# Reshaping a minibinder for an IS200-like transposase

The target was a transposase IS200-like domain-containing protein from Bacillaceae.

Target sequence: MAYEKRNWELGRHYHIFNRKSRRDTLFYKDDDFIFFLNILHATSLKYPFKISAYCLMKNHYHLQIFSNHLPLSPIMEQINKLYARYFNHKYNHSGPLFEDRFKSIPVKDNHGMITLSRYIHYNPVHQKNNRYRTPEVYKWSSYTFYLPSTPANEIPTFLDTTPILNQFQGNEYEKKARYIDWCKY

Starting binder: MTYEEMIERLEKLAENFKGTEAEKFFKSQIELAKKIKKKDPGFLEWFIKASEYQINLLEKLYEKLKEAKQ

Modelled complex:
């Protein structure tokens, strides 16, 4: 089967997600979620990307991500490779950790930006099993950084909330409040 | 951060959190780092970079907890 070459558009946001092979567990313990986030931090210091939203689920993850200067494919391949090497050593795993290819979908416009971010942040609420009542109680997503109560100095360096928050009116507090209220609908 | 510094910092964290679930985490990270150094030295630099962020956060937590006891 021949695949068409991906047309990466620099500066465009993408929805990227990947899943453990055979839908098995990707993150067994809190430590594993934390290490994936640490990989995002470490790679963001070397590669020019920013994330607007993320959610790490037990058997898959979602990112809303863009890169200014490099195509996302090699960046995402490095992130997945680093996590797979961690996982394989920790759990004595052999074979591929992720399905063959991560999936990527370009975000078309500003409405798509905010609706994708809501989809990503609400993933724990809408999952089939072990649903959370609200997105703020799930600690492995970026939703907490969109809460008006979260100080700006606690935002991870790889996270950029402005592309989503700039779609809402007001000062920073008001933008966050409006985003959170909007997400409920 | 060097490998030796990472091991020393993890050992100190394990002692500071002795008797808790956090102690087990630090000891398991030390063993994982030793395994990576031996079996996959090309990954070690990245493992150290990723670990440093978490170690920084946990050291800050310990200092806050120590201050709260005073």
């Amino acid at each position: 089967m021949a695949y068409e070459k991906r047309n990466w558009e620099l500066g465009r946001h993408y929805h990227i997600f990947n899943r453990k092979s055979r839908r098995d567990t990707l993150f067994y313990k809190d430590d594993d979620f934390i290490f994936f986030l640490n990989i995002l931090h470490a790679t963001s210091l070397k590669y020019p990307f920013k994330i607007s939203a993320y959610c790490l689920m037990k058997n898959h993850y979602h990112l809303q991500i863009f890169s200014n200067h490099l195509p996302l494919s090699p960046i995402m391949e490095q992130i997945n490779k680093l996590y797979a090497r961690y996982f394989n050593h920790k759990y004595n795993h052999s074979g591929p950790l992720f399905e063959d290819r991560f999936k990527s979908i370009p975000v078309k416009d500003n409405h798509g930006m905010i609706t994708l971010s809501r989809y990503i942040h609400y993933n724990p609420v809408h999952q089939k099993n072990n649903r959370y009542r609200t997105p703020e109680v799930y600690k492995w997503s970026s939703y907490t950084f969109y809460l008006p109560s979260t100080p700006a100095n606690e935002i991870p360096t790889f996270l950029d909330t402005t592309p989503i928050l700039n779609q809402f009116q007001g000062n920073e507090y008001e933008k966050k409040a409006r985003y959170i209220d909007w997400c409920k609908y | 951060m060097t490998y030796e510094e990472m091991i020393e910092r993890l050992e100190k964290l394990a002692e500071n959190f002795k008797g808790t679930e956090a102690e087990k985490f630090f000891k398991s990270q030390i063993e994982l780092a030793k395994k990576i150094k031996k079996k996959d030295p090309g990954f070690l630099e990245w493992f150290i970079k990723a670990s440093e962020y978490q170690i920084n956060l946990l050291e800050k937590l310990y200092e806050k907890l120590k201050e709260a006891k005073q």

All structures and effects on binding came from computed predictions rather than measurements.

## Step 1: L32F, G42E, Q54H

When L32F, G42E and Q54H were introduced, predicted binding held about steady. In binder helix 2, Phe32 met the target's Tyr86, His89 and Lys90, as leucine had. In helix 3, His54 kept glutamine's contact with target Ile34, and Glu42 formed a salt bridge to target Arg85, which glycine had only grazed. Small contact losses elsewhere may have offset that gain. The starting design remained the current lead.

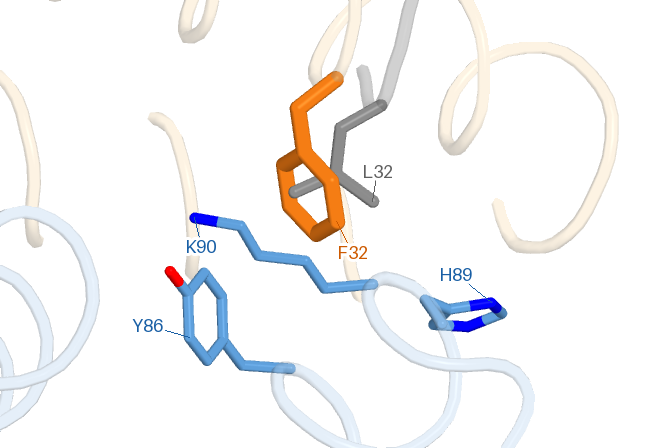
L32F is shown with the old side chain gray, the new one orange, and target Tyr86, His89 and Lys90 blue. Each close-up shows one of several predicted models, with close polar atoms joined by dashes; the text follows the consensus of the predictions, so the two can differ.

## Step 2: L32F, D40Q, F47L

The predicted effect of L32F, D40Q and F47L was strongly unfavorable, and the binder could not be placed reliably. Its loop residue Asp40 had paired with target Arg85 and hydrogen-bonded to His89, while its Phe47 had rested against target Phe35. Losing the charge or the ring could have been responsible.

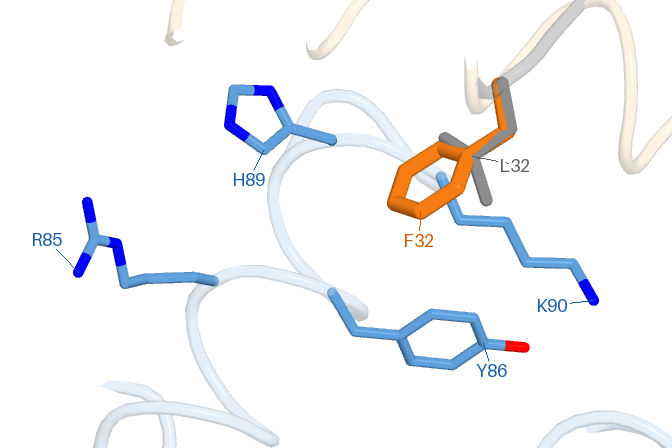
L32F is overlaid on the earlier pose beside target Arg85, Tyr86, His89 and Lys90.

## Step 3: F43Y, A50P, S51T

Once F43Y, A50P and S51T were in helix 3, predicted affinity was lower. The binder's Tyr43 gained hydrogen bonds to the target backbone at Leu82 and Tyr86 but lost phenylalanine's contact with Phe35. Its Pro50 lacked alanine's backbone hydrogen bond to target Asn38 and may have strained the helix. Its Thr51, like serine, only brushed the target.

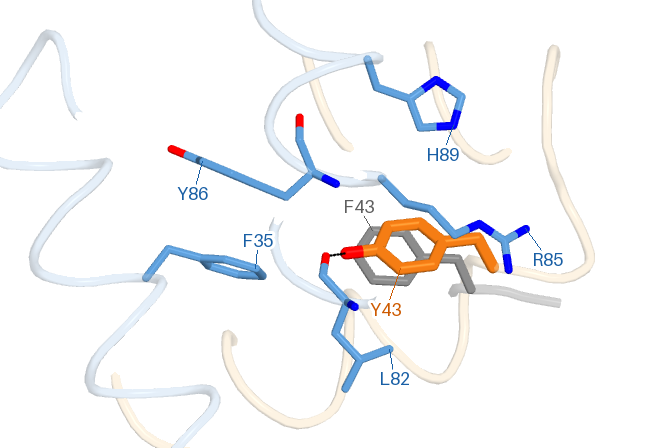
F43Y appears among target Phe35, Leu82, Arg85, Tyr86 and His89.

## Step 4: K35I, D40E, F47P

K35I, D40E and F47P left the design a much weaker predicted binder, with no dependable binding geometry. Binder Lys35 had hydrogen-bonded to target Asn92 and the His89 backbone, which an isoleucine side chain cannot do. The longer acid at position 40 may have fitted poorly, and proline both removed a ring and risked distorting helix 3.

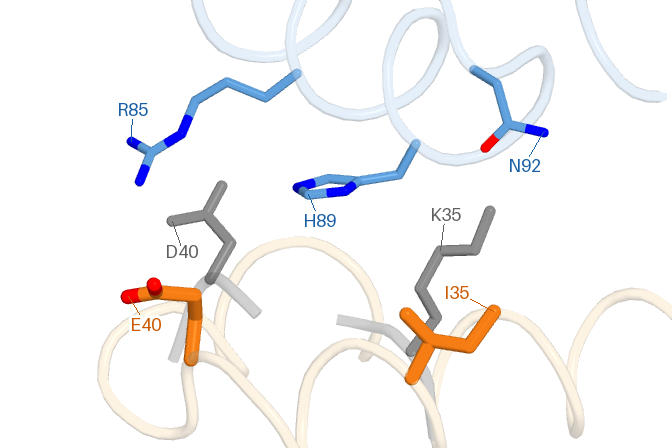
D40E and K35I are overlaid on the earlier pose near target Arg85, His89 and Asn92.

## Step 5: F43H, Y53F

Introducing F43H and Y53F gave far looser predicted binding and left the binder's position uncertain. Its Phe43 had nestled among target Phe35, Leu82, Arg85 and Tyr86, a largely nonpolar patch that probably suited histidine poorly. Its Tyr53, which had touched target His41, lost only a hydroxyl, although the two effects could not be separated.

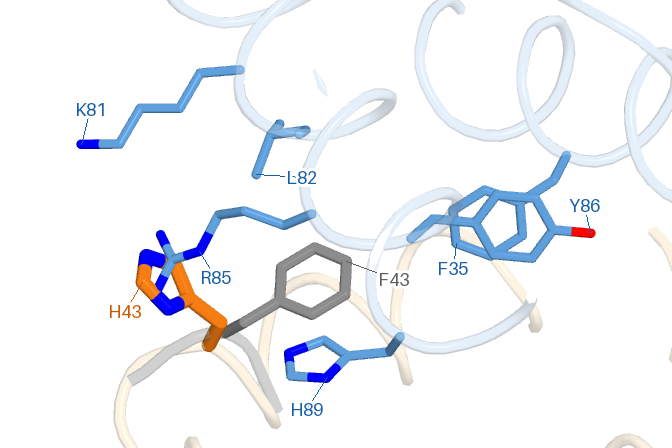
F43H is overlaid on the earlier pose near target Phe35, Leu82, Arg85 and Tyr86.

## Step 6: L32H, W46R, F47W

For L32H, W46R and F47W, the computed effect was highly unfavorable, and no convincing complex emerged. Binder Trp46 had covered target Ala42, Thr43, Lys46 and Leu82, so arginine plausibly brought positive charge to a partly oily surface already bearing a lysine. Added polarity at binder position 32 and bulk at 47 may also have hurt.

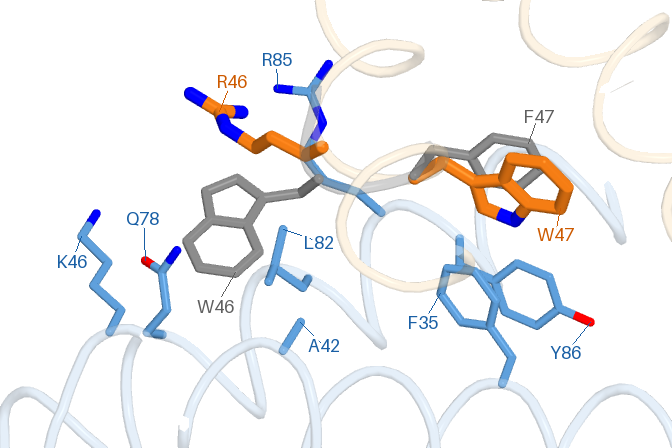
W46R and F47W are shown with target Phe35, Ala42, Lys46 and Leu82.

## Step 7: F43L, K49F, Q54F

With F43L, K49F and Q54F in the sequence, expected affinity was far lower, and the binding arrangement was unresolved. Binder Lys49 had only skimmed target Ala42, while binder Gln54 had leaned on target Ile34. New rings at these positions apparently could not make up for the one removed from the central position 43, and may have done harm themselves.

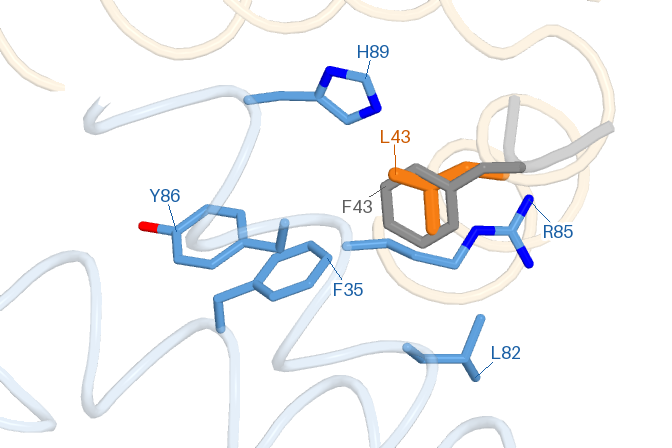
F43L is shown with target Phe35, Leu82, Arg85 and Tyr86.

## Step 8: F25Y, K35A, A50T

F25Y, K35A and A50T made the design a far weaker binder in the prediction. Its Tyr25 still touched target Asp31, but its Ala35 lost lysine's hydrogen bonds to target His89 and Asn92. Its Thr50 added contact with target Ile39 yet gave up the backbone bond to Asn38, and its Phe43 slipped off target Phe35. The missing hydrogen bonds were a plausible cause.

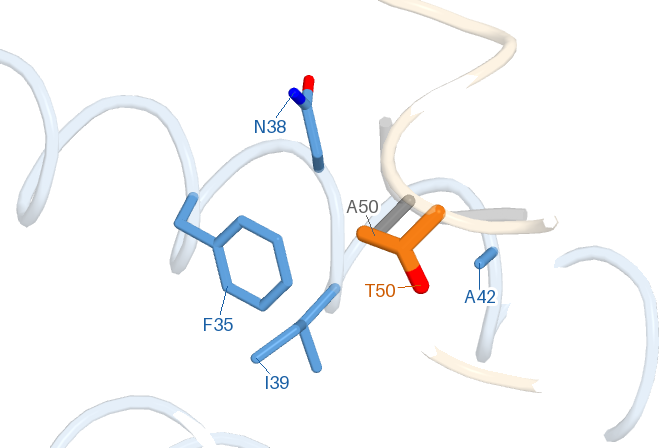
A50T appears beside target Phe35, Asn38, Ile39 and Ala42.

## Step 9: L32I, F43L, W46F

When L32I, F43L and W46F went in, modelled binding became much looser. Binder Ile32 kept leucine's partners, but Leu43 reached only target Arg85. Binder Phe46 retained target Ala42 and Leu82 while trading Thr43 and Lys46 for Ile39. Shrinking two neighbouring aromatic side chains probably left the target's nonpolar surface poorly covered.

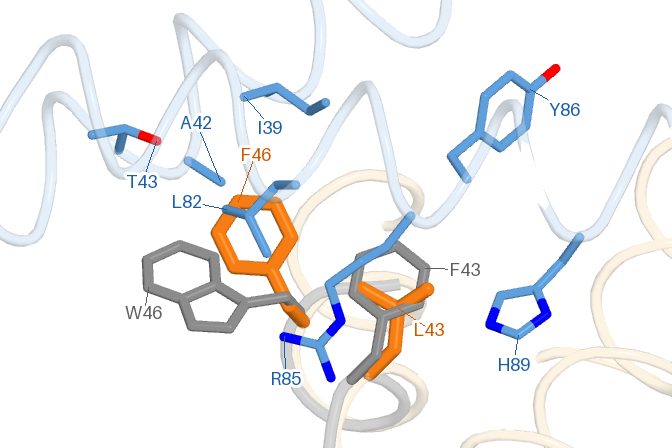
W46F and F43L are shown with target Ile39, Ala42, Leu82 and Arg85.

## Step 10: F43L, F47M

The predicted effect of F43L with F47M was unfavorable. Binder Met47 preserved the contact with target Phe35, but binder Leu43 again touched only target Arg85, losing Phe35, Leu82 and Tyr86. This repeated pattern suggested that leucine was too small for the site, although it was never tested alone.

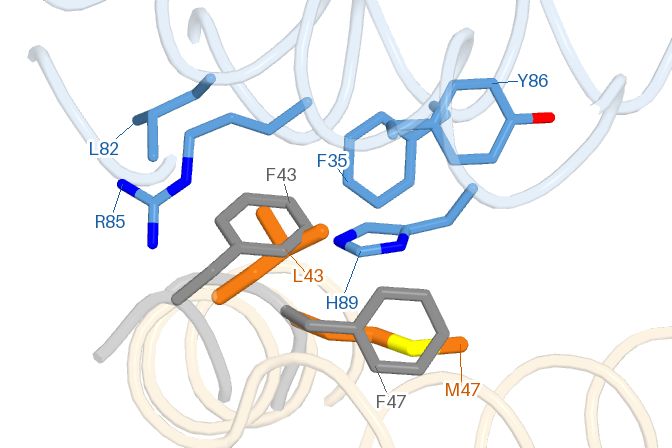
F43L and F47M appear near target Phe35, Leu82, Arg85 and Tyr86.

## Step 11: F25I, L32F, F47Y

Once F25I, L32F and F47Y were in place, predicted affinity was higher. In helix 2, binder Ile25 touched target Asp30 and Ile34 as well as Asp31, phenylalanine's only partner. Binder Tyr47 kept target Phe35 and added Tyr86, while binder Phe32 retained leucine's contacts. Broader packing across the target's helices may have supplied the gain. Binder Ser28 also acquired a hydrogen bond to target Asp31, but that had appeared in steps 1, 9 and 10 without an improvement. All three replacements were carried into the current lead.

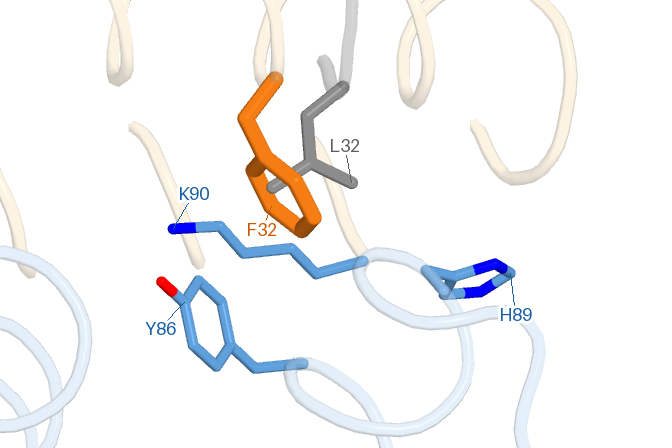
L32F is shown against target Tyr86, His89 and Lys90.

## Step 12: S28E, K35H, Y53L

S28E, K35H and Y53L left a far weaker predicted binder than the current lead. Binder Glu28 lost serine's hydrogen bond to target Asp31, perhaps because the two acids repelled each other. Binder His35 bonded to target His89 but no longer to Asn92. Although binder Leu53 kept target His41 and added Asn38, the packing gained in step 11 disappeared.

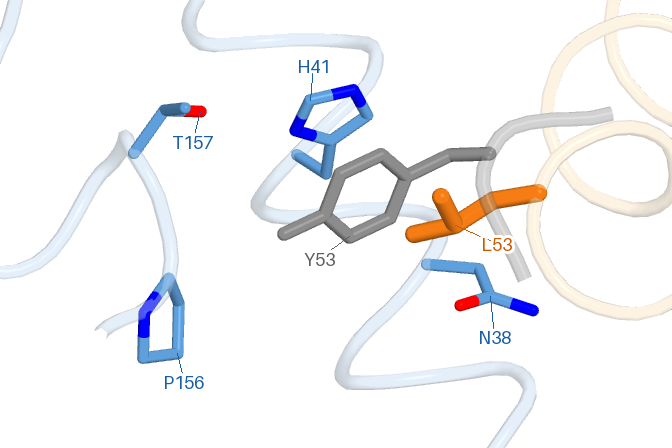
Y53L is shown near target Asn38 and His41.

## Step 13: M6F, G42E

Introducing M6F and G42E produced tighter predicted binding. Binder Glu42 turned glycine's marginal contact into a salt bridge with target Arg85, whereas position 6, in helix 1, made no lasting target contact before or after. Elsewhere, binder Ser28 gained a hydrogen bond to target Lys90, and binder Glu21 approached the like-charged target Asp30. The salt bridge was the likeliest benefit, but it had brought no net gain in step 1, so an indirect role for M6F remained possible. Both replacements joined the current lead.

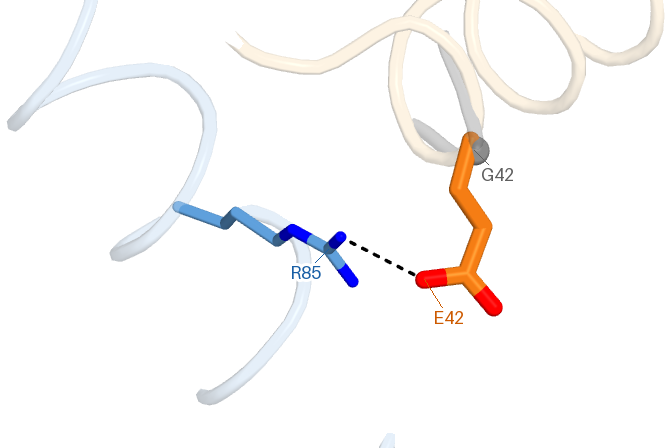
G42E is shown beside target Arg85.

## Step 14: Y53N, Q54H, L58M

For Y53N, Q54H and L58M, all in helix 3, the computed effect on binding was favorable. Binder Asn53 touched target His41, as tyrosine had. Binder His54 stayed against target Ile34 but lacked the hydrogen bond to Asn38 that glutamine had by then formed. Neither side chain at position 58 engaged the target consistently. The contacts did not explain the gain, and all three replacements passed into the current lead.

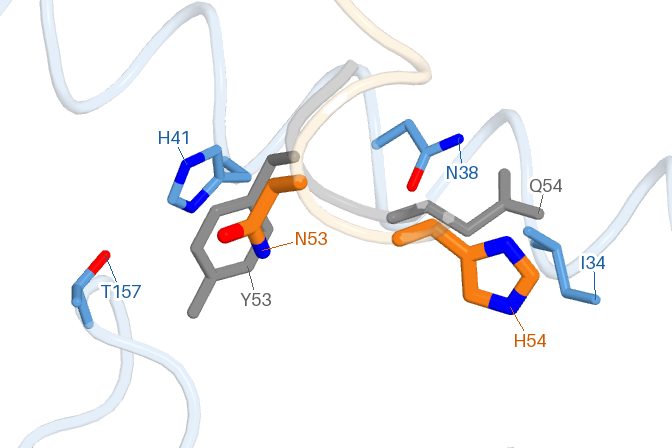
Q54H and Y53N appear with target Ile34, Asn38 and His41.

## Step 15: Q29M, I36T, D40T

With Q29M, I36T and D40T in the sequence, predicted affinity was far lower, and no trustworthy placement was found. Binder Gln29 had lain at the fringe of target Asp31 and Ile34. Binder Ile36 and Asp40 had both pressed against target His89, with the aspartate also pairing with Arg85. The threonines removed nonpolar surface and a negative charge, probably loosening this cluster.

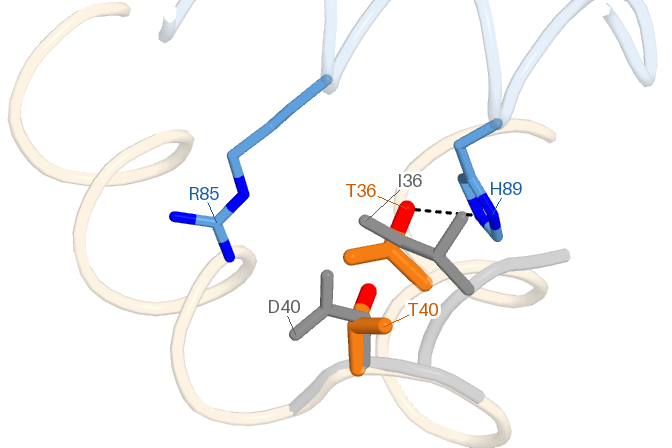
D40T and I36T are overlaid on the earlier pose beside target Arg85 and His89.

## What the target wanted

The best design came from step 14 and was predicted to bind far better than the start, with a confidently modelled interface. It carried M6F, F25I, L32F, G42E, F47Y, Y53N, Q54H and L58M.

Final binder: MTYEEFIERLEKLAENFKGTEAEKIFKSQIEFAKKIKKKDPEFLEWYIKASENHINLMEKLYEKLKEAKQ

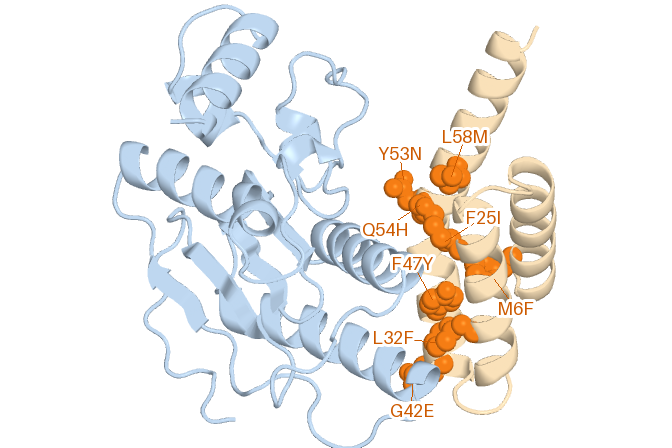
The final complex shows the target in pale blue, the binder in pale orange, and side chains differing from the start as orange spheres.

The predictions favored an aromatic centre on binder helix 3, with Phe43, Trp46 and Tyr47 covering the target surface around Phe35, Leu82 and Tyr86. On helix 2, they favored nonpolar side chains: Ile25 beside target Ile34, and Phe32 and Ile36 around target His89.

Around this centre, they favored matched polar groups: the binder's acidic Asp40 and Glu42 facing target Arg85, its Lys35 reaching target Asn92 and the nearby backbone, and its small Ser28 bonding to target Asp31 and Lys90. Binder positions 53 and 54 accepted different polar residues.

The predictions disfavored combinations that replaced binder Phe43, Trp46, Lys35 or Asp40, put proline in helix 3, or placed an acid at position 28. Because replacements always came in groups, these preferences were inferred from patterns, and none was established for a single residue alone.